Reading a nanobody interface with a DMP19 domain protein

The target is a DNA mimic protein from Propionibacteriaceae, annotated as containing a DMP19 C-terminal domain, and the sequence used here may represent just one domain. The site is mostly helical and strongly acidic. Its carboxylates include E48, E49, E56, D64, E72, E78, D79 and E93, interspersed with the nonpolar A52, V55, A68, L69, V71 and V75 and the basic R59.

Target sequence: MSDIDKIWNRAASGDGGEQGDEALAALLLFHGTVMNGGLVNALEVLDEEQIASAVEGYRFFGFDDAAALIVETQVELEDDADPEELEESKDGEFFDLIDDDETVYEALERKLADDPAAFAPIG

The binder is a 122-residue nanobody, numbered sequentially along its chain rather than by an antibody scheme.

Starting nanobody: QVQLQESGGGLVQAGGSLRLSCAVSGSFSRILLMDWYRQAPGKQRELVASLYSNGTTYYADSVKGRFTITRDNAKNTVYLQMNSLKPEDTAVYYCHALARLPGGRRSFGFYWGQGTQVTVSS

Each design alters the baseline, meaning the best design so far, and is compared with it. Changes always name nanobody residues. Every structure here, and every gain, loss or tie in binding, is a computed estimate rather than a measurement.

What does R30K do in CDR1? Predicted binding is unchanged. The arginine rests against target V75 and forms a salt bridge with target D79. Lysine keeps the V75 contact but loses the bridge, while binder L32 picks up target V71. That particular bridge seems dispensable, at least with a positive side chain still in place. The baseline keeps arginine.

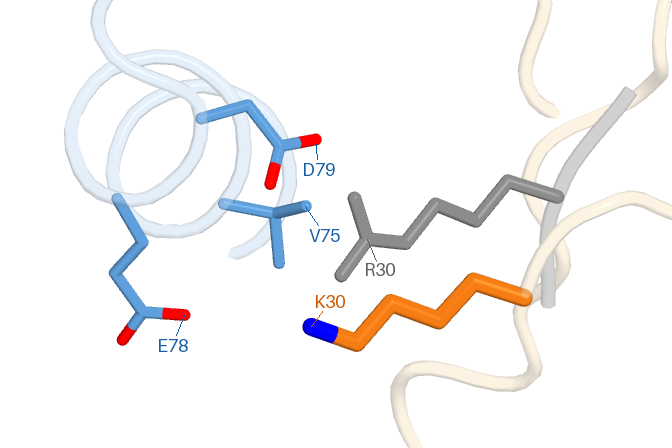
R30K is shown with target V75, E78 and D79, with the old side chain in gray, the new one in orange and target residues in blue. Throughout, dashed lines are the polar contacts of just the one model drawn; some don't hold up in repeat predictions, and the text doesn't count them.

How does T56A in CDR2 fare? It is predicted to impair binding severely. Threonine only grazes target E48 and A52, yet with alanine the model cannot place the nanobody with confidence. Such light contacts do not explain so large a loss, though the missing hydroxyl and methyl groups might help shape the loop. Threonine stays.

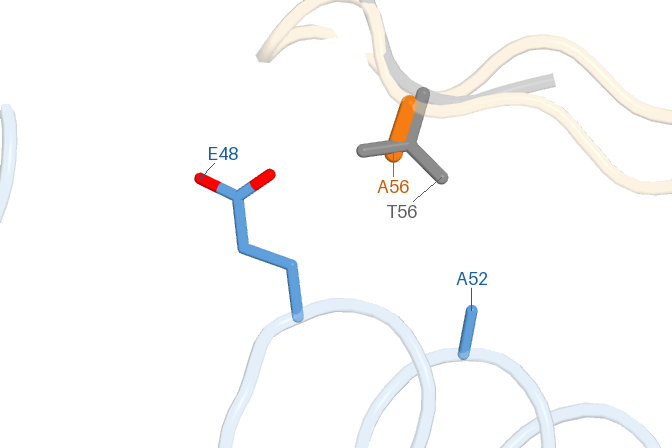
T56A is shown with target E48 and A52.

What follows from F110W in CDR3? Predicted binding is greatly improved. Phenylalanine lies against target D64 and A68. Tryptophan keeps A68, reaches target R59 and hydrogen bonds to the backbone of D64. Its larger ring system and its NH donor, which phenylalanine lacks, probably account for the gain. Elsewhere, binder L33 takes over from Y52 in touching target V71, binder L47 meets target E56, and binder D35 comes close to the like charge of E56. F110W enters the baseline.

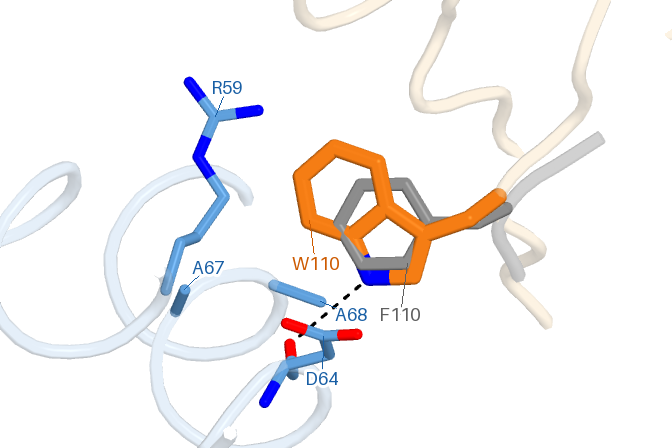
F110W is shown with target R59, D64, A67 and A68.

What is the effect of T56I in CDR2? Predicted binding is reduced. In the present baseline, threonine both touches target E48 and hydrogen bonds to it, whereas isoleucine can only touch it. Other contacts shift too: binder R30 gains a salt bridge to target E78, while binder S53 loses its hydrogen bond to that residue. Taken with the alanine result, this suggests that the hydroxyl matters and that branched bulk only partly compensates. The change is dropped.

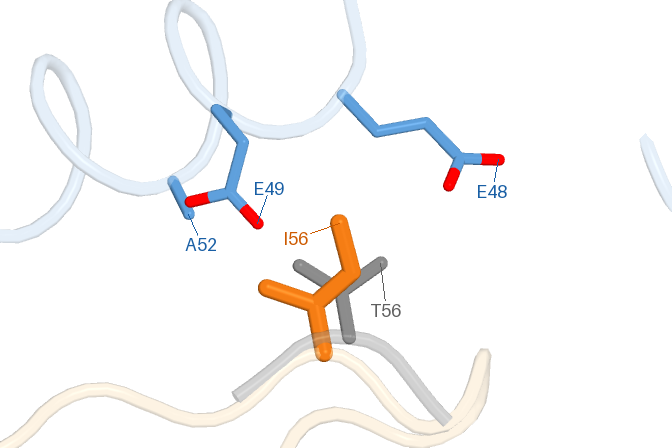
T56I is shown with target E48, E49 and A52.

What happens with R100F in CDR3? A large loss of binding is predicted. Arginine forms a salt bridge with target E72, and with phenylalanine no reliable binding arrangement emerges. An uncharged ring cannot pair with a carboxylate, which is the likely reason. The baseline retains R100.

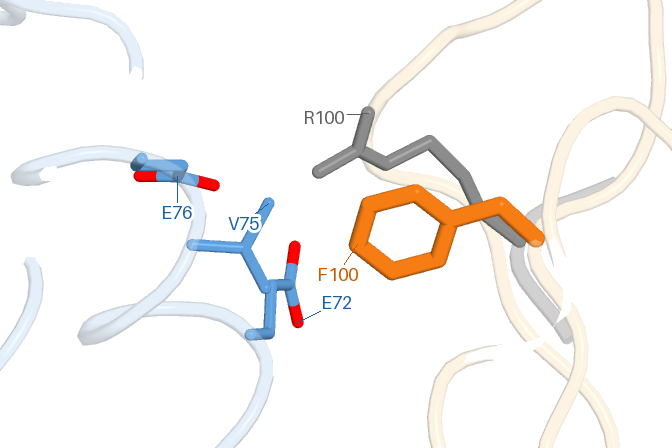
R100F is shown with target E72, V75 and E76.

How does the interface respond to L33E in CDR1? Predicted binding is sharply reduced. Leucine makes a nonpolar contact with target V71, and the glutamate version has no dependable placement on the target. Putting a carboxylate against valine is probably costly, especially on a surface that is already negative. Leucine remains.

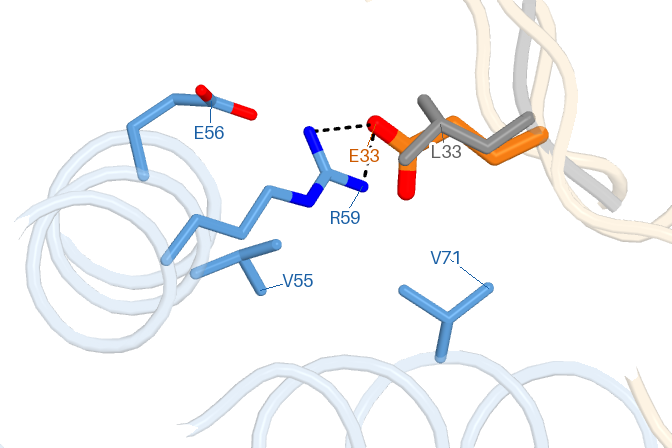
L33E is shown with target V55, E56, R59 and V71.

What comes of R106G in CDR3? It leaves predicted binding about the same. Arginine lies along target E93 and forms a salt bridge with it, but also sits near the positive target K90. Glycine gives up all of this and merely brushes target E72. The attraction and repulsion may offset each other, or this position may simply contribute little. The baseline is not altered.

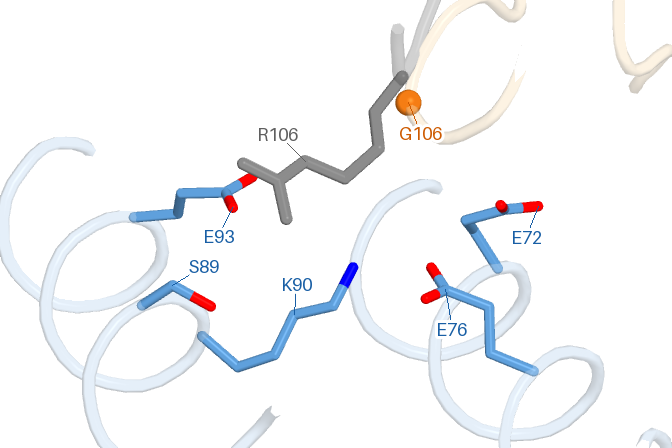
R106G is shown with target E72, E76, S89, K90 and E93.

Where does H96A, at the base of CDR3, leave the design? The change is predicted to impair binding. Histidine has only a faint contact with target R59, and alanine has no consistent contact at all. Farther away, binder L33 loses target V71 and binder S53 loses its hydrogen bond to target E78. The histidine may therefore support the binding face more than it grips the target, and it is kept.

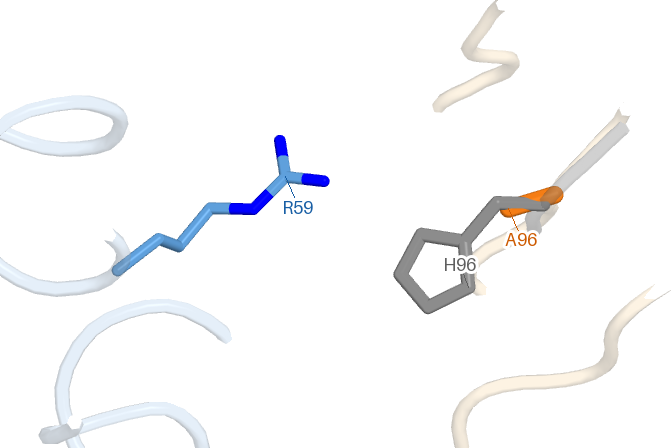
H96A is shown with target R59.

What does Y58R do in CDR2? It is predicted to improve binding. Tyrosine simply leans on target E56. Arginine forms salt bridges with target E49 and E56, lies against target A52 and hydrogen bonds to the target's S53. A long, positive side chain appears well matched to this pair of carboxylates. Binder D35 also no longer crowds E56, although binder S50 and Y52 lose hydrogen bonds to E56 and the A52 backbone, respectively. Y58R is carried forward alongside F110W.

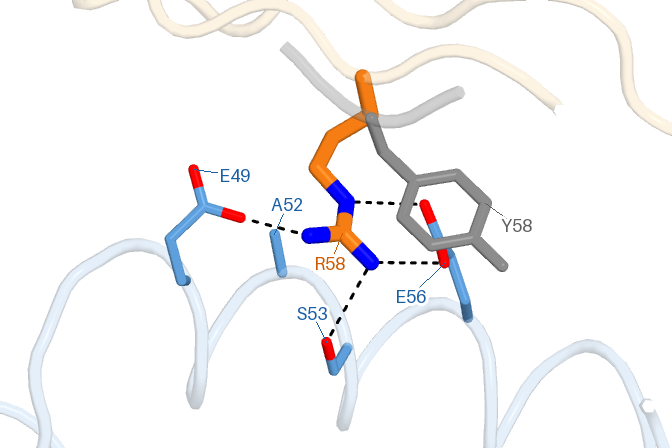
Y58R is shown with target E49, A52, S53 and E56.

What about S50G in CDR2? Predicted binding is greatly reduced. Serine scarcely reaches target R59, and glycine makes no lasting contact with the target. The contacts offer little explanation. Glycine may loosen the strand leading into the loop, but that is conjecture. Serine is retained.

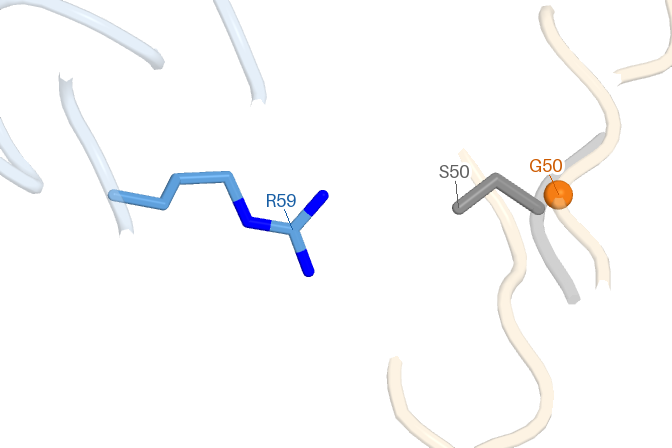
S50G is shown with target R59.

How does R30Y in CDR1 compare? It is predicted to impair binding. The arginine's salt bridge to target D79 gives way to a glancing tyrosine contact with target V75, and binder L33 loses target V71. Since lysine was tolerated even without the bridge, the position seems to prefer a flexible, positive side chain near this acidic patch. The baseline keeps R30.

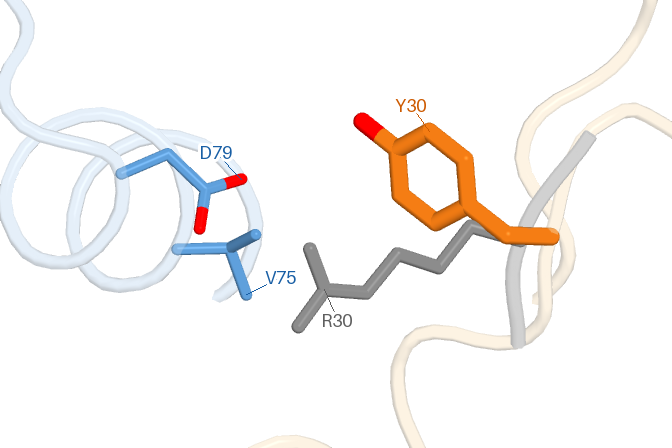
R30Y is shown with target V75 and D79.

What results from F108Y in CDR3? Predicted binding is improved. Phenylalanine sits against target A68 and E72, and tyrosine holds both while adding target L69. No new hydrogen bond appears, so the benefit plausibly comes from covering more of the helix, with a polar tip that suits the charged surroundings. F108Y joins F110W and Y58R in the baseline.

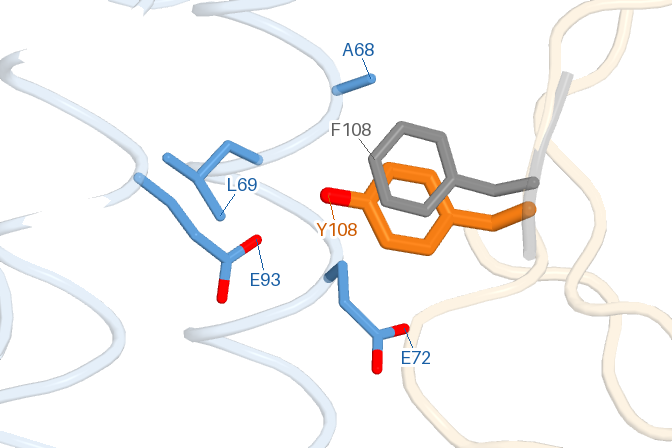
F108Y is shown with target A68, L69, E72 and E93.

What is the outcome of L32H in CDR1? Predicted binding is essentially unchanged. Leucine touches target E72 and V75. Histidine keeps both, adds target V71 and hydrogen bonds to E72, while neighbouring binder L33 loses V71. The new contacts may be offset by that loss or by the cost of partly burying a polar ring. Leucine stays in the baseline.

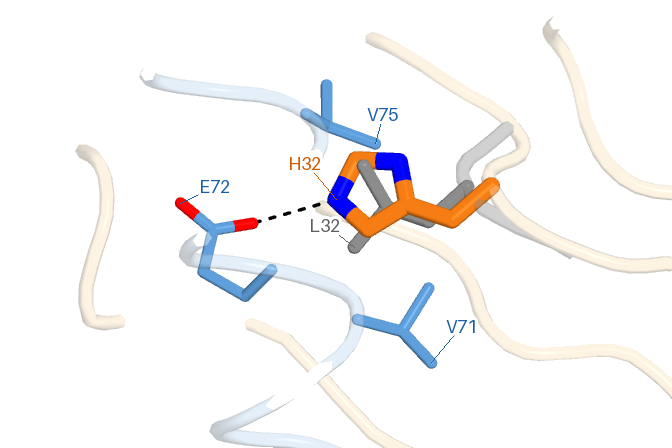
L32H is shown with target V71, E72 and V75.

How does S53L in the nanobody's CDR2 turn out? It is predicted to impair binding substantially. Serine hydrogen bonds to target E78, whereas leucine lies against target V75. Binder N54 also loses its hydrogen bonds to target E48 and E78, and binder L33 loses target V71, although binder Y52 gains target V55. The bulkier, nonpolar residue seems to disrupt a whole polar network that the new nonpolar contacts cannot replace. The change is discarded.

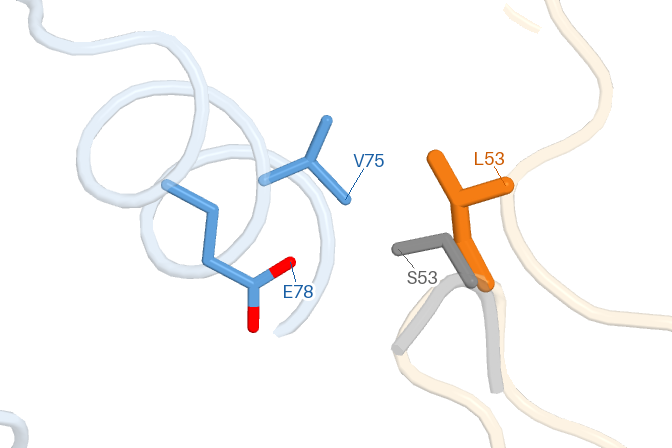
Binder change S53L is shown with target V75 and E78.

What does R30K do in CDR1 of the current baseline? Predicted binding is again unchanged. This time lysine preserves the arginine's salt bridge to target D79 and also touches target V75. The two basic residues look interchangeable here, in contrast to tyrosine. Arginine is left in place.

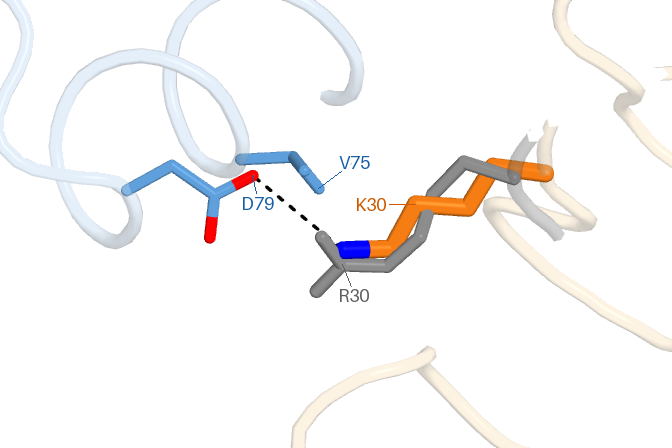
R30K is shown with target V75 and D79.

What happens with R106F in CDR3? No appreciable difference in binding is predicted. Arginine now hydrogen bonds to target S89, besides touching target E93 and forming a salt bridge with it. Phenylalanine retains only the nonpolar contact with E93. These polar interactions may be exposed enough that water replaces them at little cost. The baseline stands.

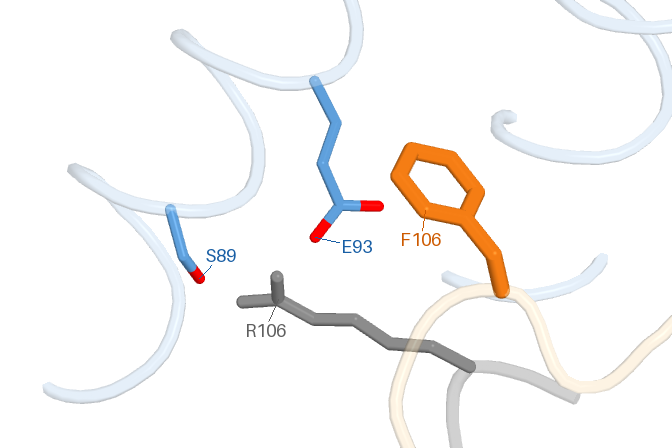
R106F is shown with target S89 and E93.

How does R106G in CDR3 behave on this baseline? Predicted binding stays level. Glycine gives up the contacts with target S89 and E93 and just skims target E72. The arginine has no close approach to target K90 here, so relief of repulsion is a weak explanation, and more likely the side chain adds little. The change is not adopted.

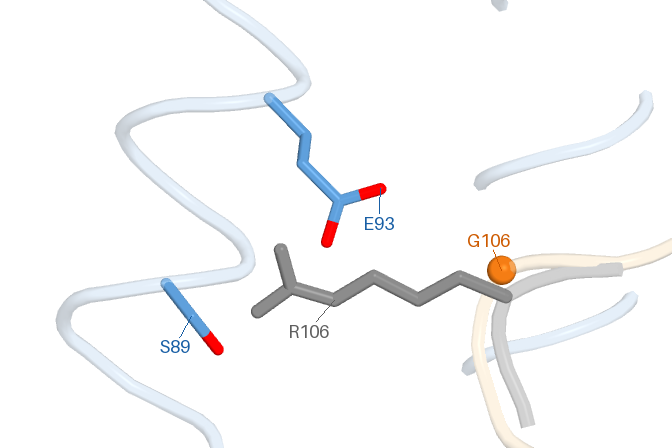
R106G is shown with target S89 and E93.

What is the effect of R106K in CDR3? Predicted binding is unchanged. Lysine keeps the charge but loses the hydrogen bond to target S89 and the salt bridge to target E93, which it hardly reaches. Adjacent binder R105 gains a salt bridge with target E76. That could compensate, but the glycine and phenylalanine results suggest that little compensation is needed. R106 remains.

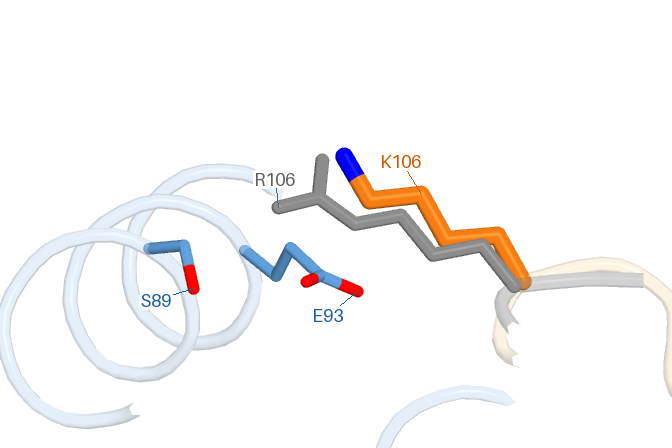
R106K is shown with target S89 and E93.

The best design overall combines Y58R, F108Y and F110W. Its predicted binding is greatly improved over the start, and its interface is modelled with confidence.

Final nanobody: QVQLQESGGGLVQAGGSLRLSCAVSGSFSRILLMDWYRQAPGKQRELVASLYSNGTTRYADSVKGRFTITRDNAKNTVYLQMNSLKPEDTAVYYCHALARLPGGRRSYGWYWGQGTQVTVSS

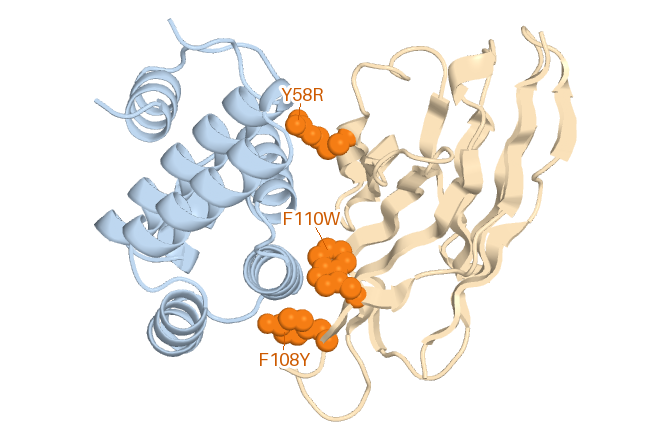
The whole final complex is shown with the target in pale blue, the binder in pale orange and the side chains that differ from the start as orange spheres.

The predictions favor a binder that covers the target's nonpolar helical patch and meets the surrounding acids with positive charges and hydrogen bond donors. In CDR3, they favor tryptophan at 110, against target R59, A68 and the D64 backbone, and tyrosine at 108, across target A68, L69 and E72. Binder L33 supplies nonpolar contact with target V71, as does L98, which was not varied.

Arginine is favored at binder 58, facing target E49 and E56, and at 100, facing target E72. Position 30, near target D79, takes arginine or lysine. Small polar residues suit CDR2, where binder S53, N54 and T56 hydrogen bond to target E48 and E78. Binder D35 and Y37 engage target R59 but remain untested. Position 32 accepts leucine or histidine, and 106 tolerates very different side chains despite its salt bridge.

The predictions argue against an acid at binder 33, against aromatic replacements for the positive charges at 30 and 100, and against nonpolar replacements at 53 and 56. They also discourage trimming binder S50 or H96, which appear to matter more than their slight target contacts suggest.